# Side-chain replacements in a minibinder against an Mth938-like protein

The target is an Mth938-like domain-containing protein from Chromatiaceae.

Target sequence: MKFSEILDPKALRIEAYDADHFRISGQVFAHAVLLLPPAEVQPWRSGPASTITGADLEPLFNARPQVILIGTGANHCMPPPSLMAAATERGIGIEWMRTGAACRTYNLLASEGRRVATGLLLEHD

Starting binder sequence: QLKRFTYSDDRYGYIRFWVRPDEDDPNTWHALLLIRSSEFISDDELRELADSYVKEVFPEADGWEKTILIDRDEDDDDGKKSTDYIAAIRLTKN

Structure prediction before any mutation:
């Protein structure tokens, strides 16, 4: 799978993903990840998207991005209304989508130099 | 400030649209169009939709320079086919 062009050479790039791994800026991760601006990758959390809590989102909020993307694995998952409200109150856009769509959206936004943060679950679970 | 809008459309399904100013350049604004649909949307049609939503939601950008980058993620998860369509839009005041 090939992703979009990168306009900011310092930005992270999600180069590939499959059910078990992400390849991000030349490194492979076999677990769920946070991508935090400007170019940080961290382990995120375990479990399916239906179990995401406010605590799981705190690193994303603390990064103060313009947009948060949540990659929910293989299936759609709608966020709790309280989490949507929390993002809105902070002026932070938040969107939940399947992980593949989140990866593509991340690469497009990052390529334009937007300050974007994402939490990505693997599709395997 | 962030402006976020959602729509349900009989043909295009669930639509989300964002517009917000750039943090550093007062002449630049960013928008994002996200569509989750079971319908096929061509690249040309997606660009036309992006243009239409900018005009409707952010009419003060009429005549501004506009760059639209698009992508899509096709998936048939849960046995249902759907595609996530993405248009990242950069608007620059002339």
């Amino acid at each position: 799978m090939k992703f979009s062009e990168i306009l900011d050479p310092k930005a992270l790039r999600i180069e590939a993903y499959d059910a078990d791994h992400f390849r991000i800026s030349g490194q492979v991760f076999a677990h769920a990840v946070l991508l935090l601006p400007p170019a940080e990758v961290q382990p995120w959390r375990s479990g399916p998207a239906s179990t995401i809590t406010g605590a799981d989102l705190e690193p994303l909020f603390n990064a103060r991005p313009q947009v948060i993307l949540i990659g929910t694995g293989a299936n759609h998952c709608m966020p709790p209304p309280s989490l949507m409200a929390a993002a809105t109150e902070r002026g932070i856009g938040i969107e939940w989508m399947r992980t593949g769509a989140a990866c593509r959206t991340y690469n497009l936004l990052a390529s334009e130099g937007r300050r974007v943060a994402t939490g990505l679950l693997l599709e395997h679970d | 400030q962030l402006k976020r809008f959602t729509y349900s459309d009989d043909r295009y399904g669930y639509i989300r649209f964002w517009v917000r100013p750039d943090e550093d350049d007062p002449n630049t604004w960013h928008a994002l169009l996200l569509i989750r649909s079971s319908e096929f949307i061509s690249d040309d049609e997606l660009r036309e939709l992006a243009d239409s939503y900018v005009k409707e939601v952010f009419p003060e950008a009429d005549g501004w320079e506009k760059t639209i980058l698009i992508d899509r993620d096709e998936d048939d998860d849960d046995g249902k086919k759907s595609t996530d369509y993405i248009a990242a839009i950069r608007l620059t005041k002339n």

All structures and outcomes described here are computed predictions, and none has been tested by experiment.

## 1. A88W

Binder A88, on strand 5, only grazes target L108, L109, E112 and R114. Replacing it with tryptophan is predicted to destabilize the complex severely. The mutant has no reliable binding pose, probably because the bulky indole ring cannot fit between the binder's sheet and this part of the target.

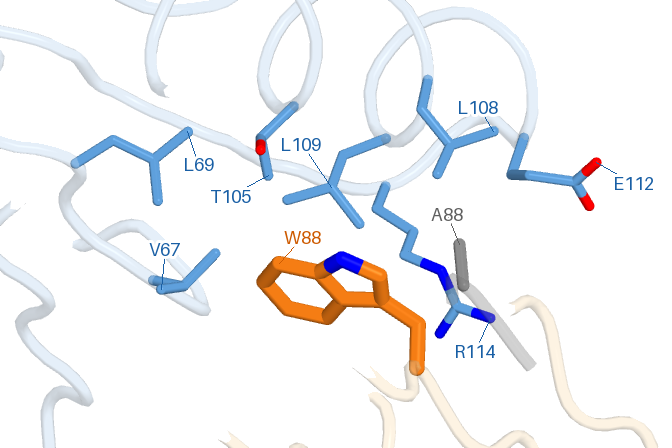
A88W near target L108, L109, E112 and R114, with the old side chain gray, the new one orange and target residues blue. Only one of the repeated predictions is pictured each time, with dashes for its possible hydrogen bonds; some don't hold up in repeat predictions, and the text doesn't count them.

## 2. R36L

On binder strand 3, R36 lies against target H76 and hydrogen-bonds to it. With leucine here, predicted binding is improved, and the mutant becomes the best design so far.

L36 keeps the packing without the hydrogen bond, and binder Y14 joins it on target H76, although a few contacts elsewhere lapse. Nonpolar cover may suit this histidine better, and removing a positive charge near target R98 may also help.

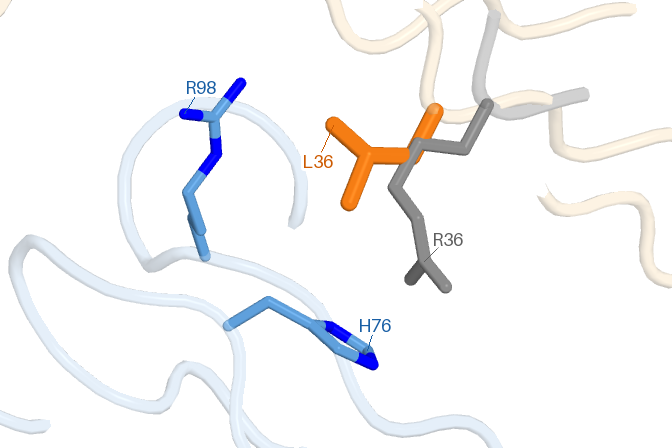
R36L with target H76 and R98.

## 3. L69Y and D73V

Both replacements fall on binder strand 4. L69 rests on target E112, while D73 packs against target G100, A101 and R104, hydrogen-bonds to Y17 and forms a salt bridge with R104. Predicted binding is greatly reduced.

Y69 reaches target L108 as well as E112. V73 keeps the packing but loses the polar bonds, and binder R72 loses its backbone hydrogen bond to target R104. Removing the carboxylate is a plausible cause, though the tyrosine could contribute.

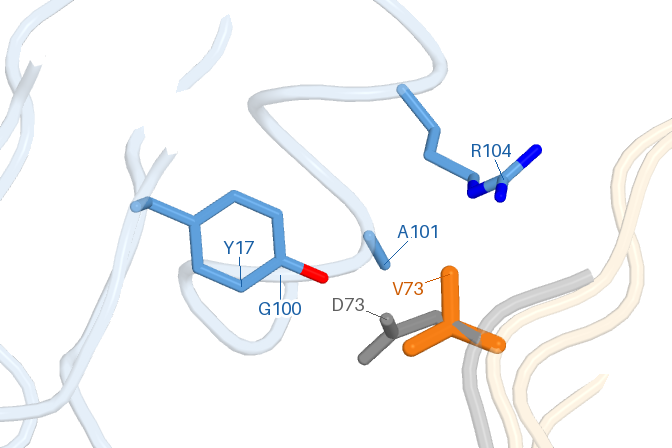
D73V with target Y17, G100, A101 and R104.

## 4. L32Y and D71Y

Binder L32, on strand 3, sits against target T105, and binder D71, on strand 4, forms a salt bridge with target R104. Tyrosine at both positions is predicted to destabilize the complex strongly, and no dependable pose emerges. The rings may crowd the target helix, and R104 loses an acidic partner, but these effects cannot be separated.

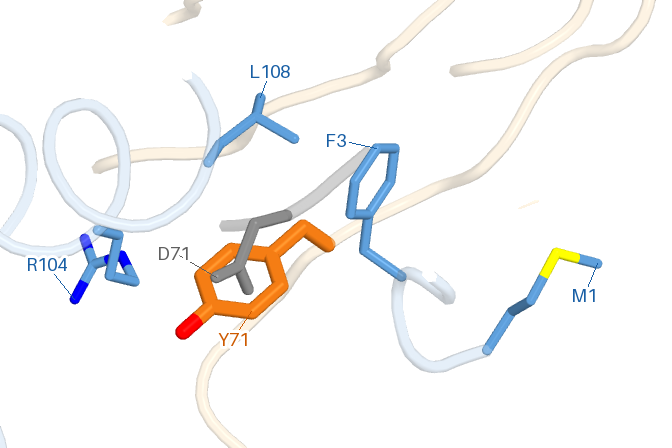
D71Y with target M1, F3, R104 and L108.

## 5. L2Y and D84M

Binder L2, in a loop, brushes target I92 and G93. Binder D84, on strand 5, pairs with the charge of target R98 and packs on A101. For this mutant, predicted binding is sharply reduced.

Y2 finds no lasting contact, and binder M84 keeps only the packing on target A101. The pose shifts: binder D73 takes up a salt bridge with target R98, while binder R4 loses its bridge to target E95. This suggests that D84 helps hold the binder in register, although L2Y may share responsibility.

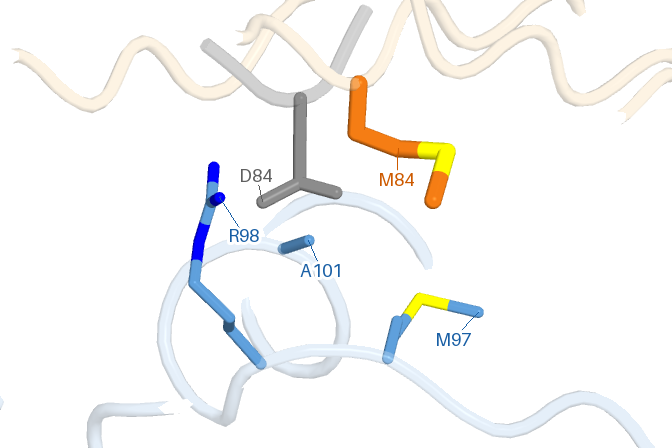
D84M with target M97, R98 and A101.

## 6. D22N and L34F

The binder's loop residue D22 makes scant contact with target Q66, and L34, on binder strand 3, packs against target E95 and M97. Predicted binding is essentially unchanged, so neither replacement is kept.

N22 hydrogen-bonds to target Q66, while binder R20 and E23 lose contacts with it. F34 covers the same residues as leucine, which suggests there is room for a larger nonpolar group but no evident reward.

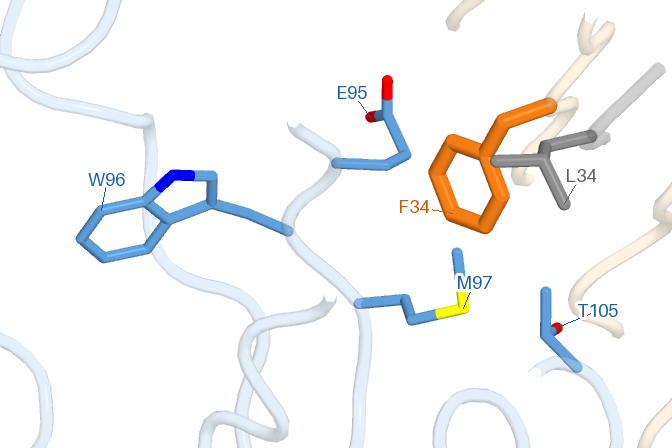
L34F with target E95, W96, M97 and T105.

## 7. E23D

Binder E23 lies in a loop against target Q66. Shortening it to aspartate leaves predicted binding about the same, and E23 stays. D23 still packs on the glutamine and adds a hydrogen bond, which may be worth little at an edge where water competes for the same groups.

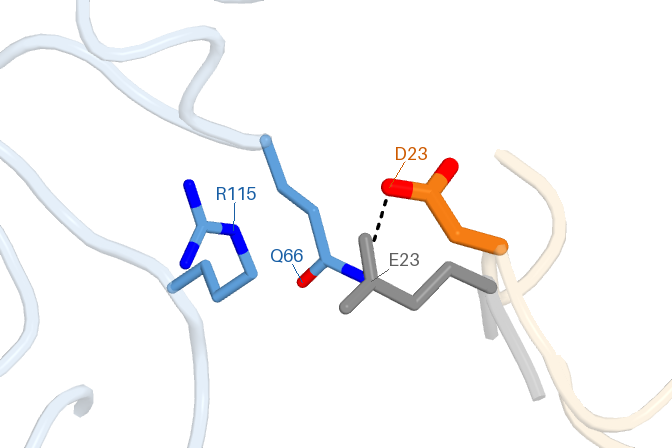
E23D with target Q66 and R115.

## 8. W18Q and L69R

W18, on binder strand 2, packs against target V67 and E95, and binder L69 touches target E112. Together the replacements are predicted to stabilize the complex, and this mutant, which retains R36L, is now the best design so far.

Q18 hydrogen-bonds to target E95, while binder R16 gives up its salt bridge to that residue. R69 lies along target L108 and E112, forms a salt bridge with E112, and hydrogen-bonds to S111 and the L108 backbone. Each replacement offers a polar partner to a glutamate, which may explain the gain, but neither can be credited alone.

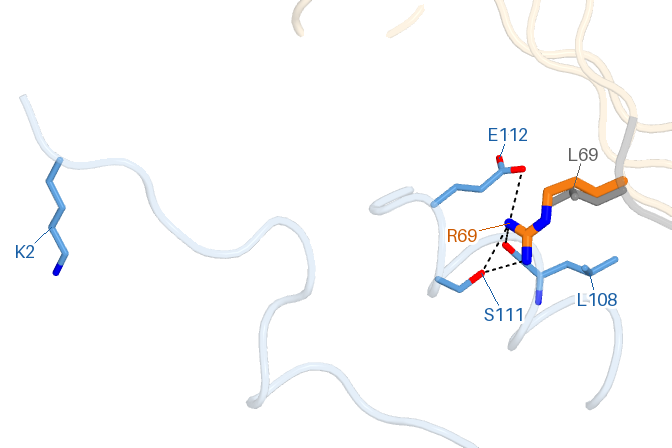
L69R with target K2, L108, S111 and E112.

## 9. R4M and R72I

R4, on binder strand 1, forms a salt bridge with target E95, hydrogen-bonds to the I94 backbone and packs on target M84. Binder R72 bonds to target R104 through its own backbone. The mutant is predicted to destabilize the complex.

M4 merely rests on target G93, and I72 has no persistent contact. Binder R16 turns from the target's W96 backbone to I94 and E95, apparently without making up for the lost arginine bonds. Either replacement could be responsible.

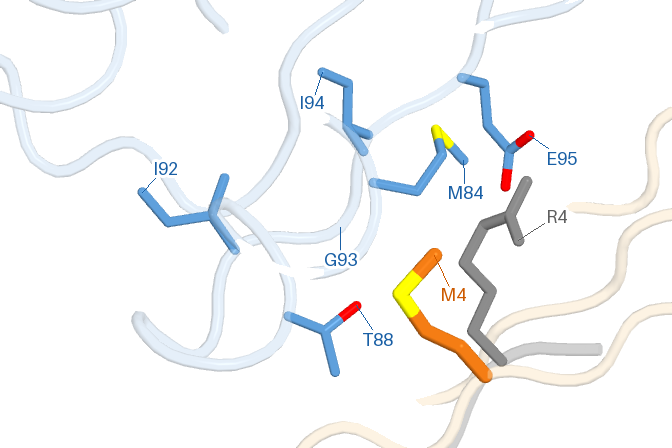
R4M with target M84, T88, I92, G93, I94 and E95.

## 10. S82K and A88S

On binder strand 5, S82 hydrogen-bonds to target R98, and A88 lightly touches target L109 and E112. There is no appreciable change in predicted binding, and the mutant is set aside.

K82 bonds to target R98 through its backbone, so the serine hydroxyl seems dispensable. S88 packs on target L108 and hydrogen-bonds to E112. Set beside A88W, this suggests that size matters more than polarity at position 88.

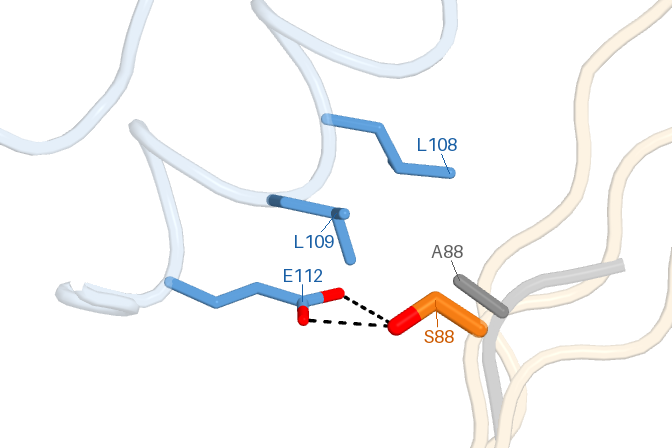
A88S with target L108, L109 and E112.

## 11. L34Y

This mutant puts tyrosine in place of binder L34, which covers target E95 and M97. Predicted binding is reduced.

Y34 keeps only the contact with target M97, and binder R4 loses its bonds to target I94 and E95. Since phenylalanine was tolerated in an earlier design, the hydroxyl is the likelier problem: it may be poorly accommodated here and disturb the bonding around E95.

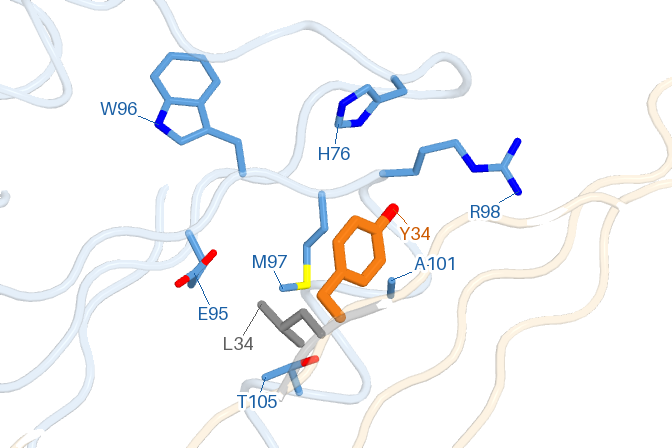
L34Y with target H76, E95, W96, M97, R98, A101 and T105.

## 12. R20I and T83S

R20, on binder strand 2, packs on target Q66 and hydrogen-bonds to the backbones of Q66 and G91, despite lying near the like charge of target R114. Binder T83 hardly touches target R98. A large reduction in binding is predicted.

I20 keeps the packing but cannot form the hydrogen bonds, and binder R4 loses its salt bridge to target E95. S83 remains as marginal as the threonine. The loss of a polar side chain at position 20 is the more likely cause, though it is not isolated.

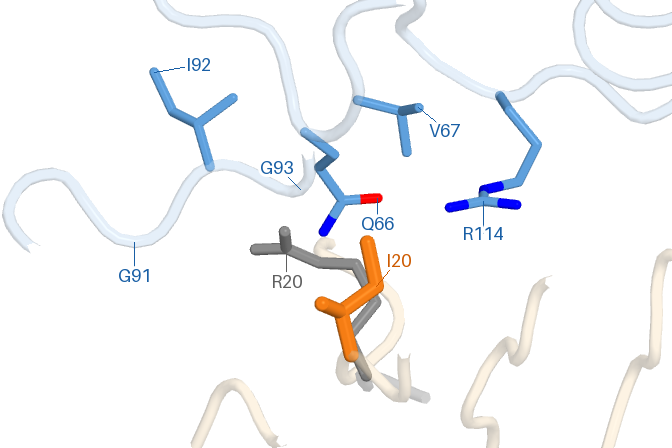
R20I with target Q66, V67, G91, I92, G93 and R114.

## 13. R20Q and D75G

Here glutamine replaces binder R20, removing the arginine that bonds to the target's Q66 and G91 backbones. Glycine replaces D75, which forms a salt bridge from binder strand 4 to target R98. Predicted binding holds roughly level, and the best design so far stands.

Q20 packs on target Q66 and hydrogen-bonds to R114, so position 20 may need hydrogen bonding more than charge. G75 nearly loses touch with target R98, but binder D77 gains contacts with target N75 and H76, which may compensate.

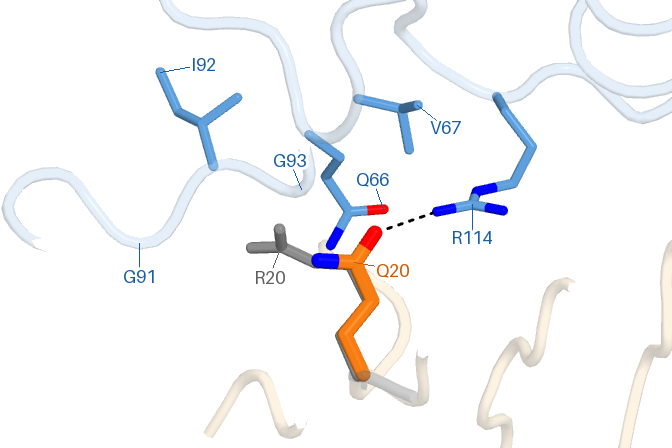
R20Q with target Q66, V67, G91, I92, G93 and R114.

## 14. L32D and R69L

Binder L32 packs on target T105, and binder R69 engages target L108, S111 and E112. The replacements are predicted to destabilize the complex greatly, leaving no trustworthy pose. Earlier designs bound in the predictions with leucine at position 69, so suspicion falls mainly on D32, which would bury a charge where a nonpolar side chain sat.

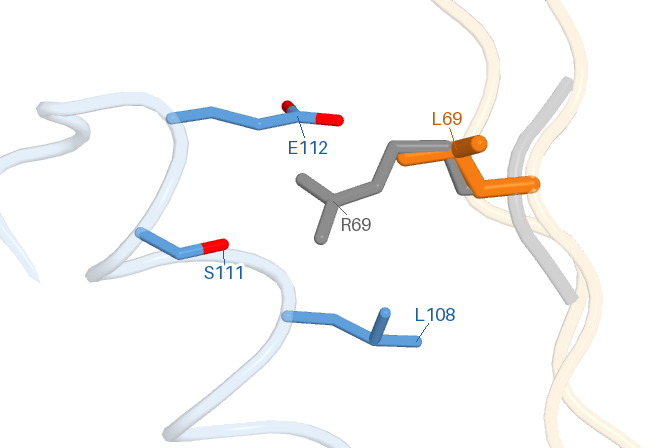
R69L, laid onto the earlier design's pose, with target L108, S111 and E112.

## 15. D73L and D84Y

Binder D73 bonds to target Y17 and R104, and binder D84 to target R98, with both aspartates also packing on A101. Predicted binding falls steeply when both are replaced.

L73 preserves the packing, and Y84 spreads over target M97, R98 and A101 and hydrogen-bonds to the R98 backbone. The original salt bridges are gone, although binder D77 now pairs with target R98. As in mutants 3 and 5, packing seems a poor substitute for negative charge beside these arginines.

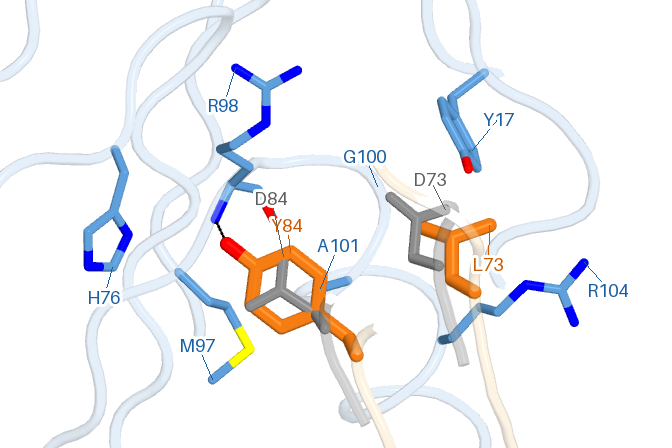
D73L and D84Y with target Y17, H76, M97, R98, G100, A101 and R104.

## 16. R4M and D71E

Methionine again replaces binder R4, the partner of target M84, I94 and E95, while binder D71, which bridges to target R104, is lengthened to glutamate. Predicted binding is reduced.

M4 again reaches only target G93. E71 packs on target R104 and L108 but forms no salt bridge, so charge alone does not secure that pairing. The contacts lost elsewhere match those in mutant 9, which points to R4M as a shared cause without proving it.

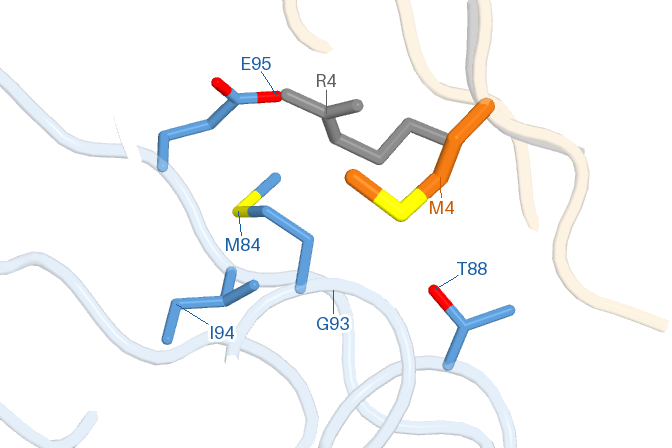
R4M with target M84, T88, G93, I94 and E95.

## 17. L32R and L34K

These neighboring leucines on binder strand 3 pack against the target, L32 on T105 and L34 on E95 and M97. Making both basic is predicted to destabilize the complex drastically, and no pose can be assigned with confidence. Burying long, charged side chains in this nonpolar patch probably costs more than any attraction to target E95 could repay.

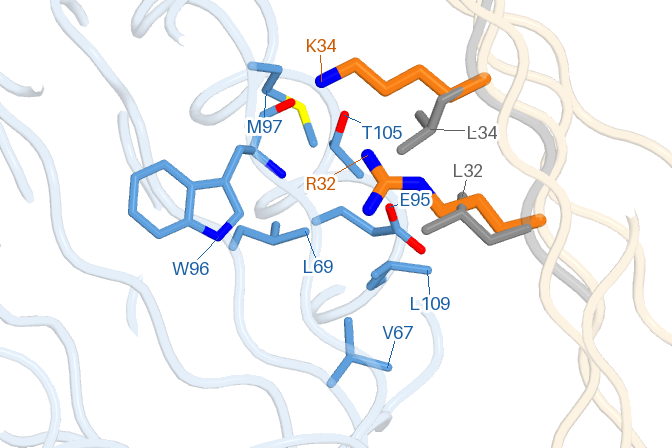
L32R and L34K, laid onto the earlier design's pose, with target V67, L69, E95, W96, M97, T105 and L109.

## 18. R69M

Binder R69 packs on target L108 and E112 and makes polar bonds to both, as well as to S111. With methionine, predicted binding is about unchanged, and the arginine is retained.

M69 preserves the packing without any of those bonds. They therefore seem to add little, perhaps because they are exposed to water, and the gain in mutant 8 may owe more to W18Q or to a long, flexible side chain at position 69.

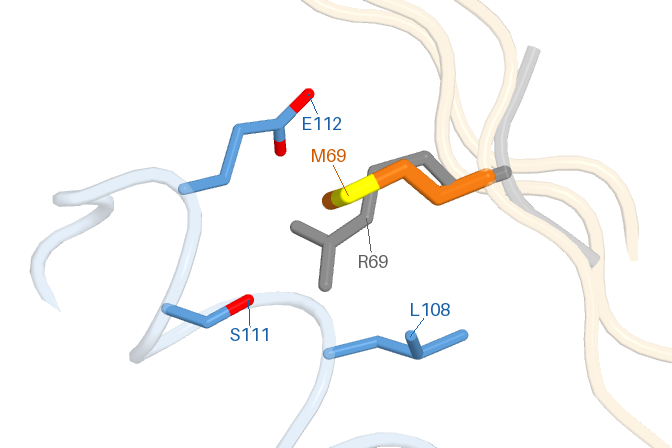
R69M with target L108, S111 and E112.

## 19. R69K

Lysine keeps the charge of binder R69 but lacks the guanidinium group with which it bonds to target L108, S111 and E112. Predicted binding is much the same, and the replacement is not carried forward. K69 packs on target E112 and keeps that salt bridge alone, which suggests that several long side chains serve equally well here.

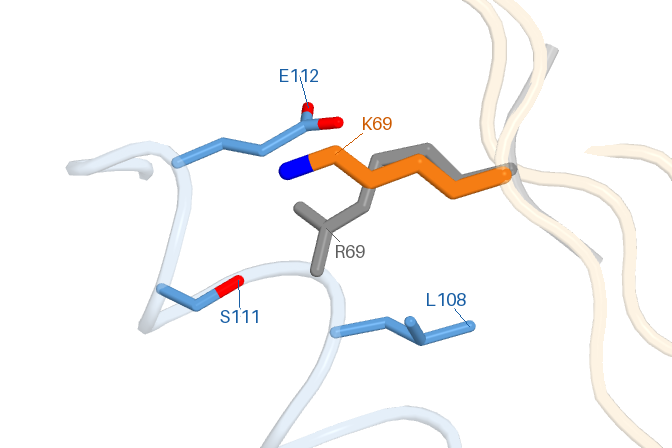
R69K with target L108, S111 and E112.

## What the target favors in a binder

The best design overall is mutant 8, which carries W18Q, R36L and L69R. Its predicted binding is greatly improved over the starting design, and its interface is modelled with confidence.

Final binder sequence: QLKRFTYSDDRYGYIRFQVRPDEDDPNTWHALLLILSSEFISDDELRELADSYVKEVFPEADGWEKTIRIDRDEDDDDGKKSTDYIAAIRLTKN

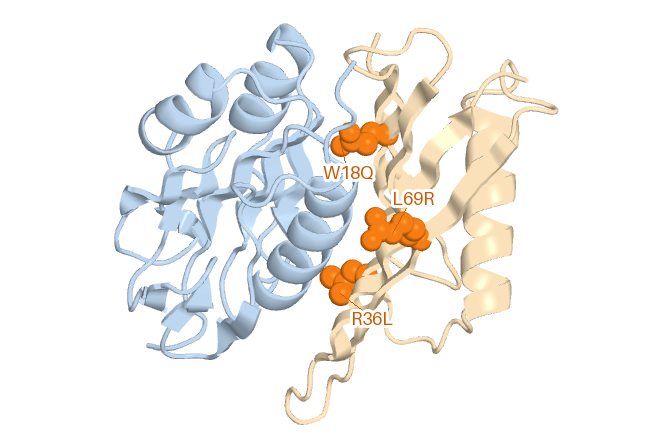
The final complex, with the target pale blue, the binder pale orange and side chains that differ from the start as orange spheres.

The predictions favor a nonpolar center on the binder's sheet, with L32 against target T105, L34 against E95 and M97, and L36 against H76. Phenylalanine appears acceptable at position 34, whereas tyrosine is disfavored. Charged or bulky replacements at position 32 are best avoided, and position 88 should stay as small as alanine or serine.

Beside this center, the predictions favor aspartates at binder positions 71 and 73 for target R104, and at 84 for target R98. Every mutant that replaced one of these has reduced predicted binding, although each carried a second replacement. Binder D75 appears less important.

On the other flank, the favored arrangement has binder R4 and Q18 bonding to target E95, and a hydrogen-bonding side chain such as arginine or glutamine at position 20, near target Q66. Position 69 accepts arginine, lysine or methionine against target E112. Extra hydrogen bonds at the rim bring little predicted benefit, while crowding the center or trading the main salt bridges for nonpolar packing is consistently disfavored.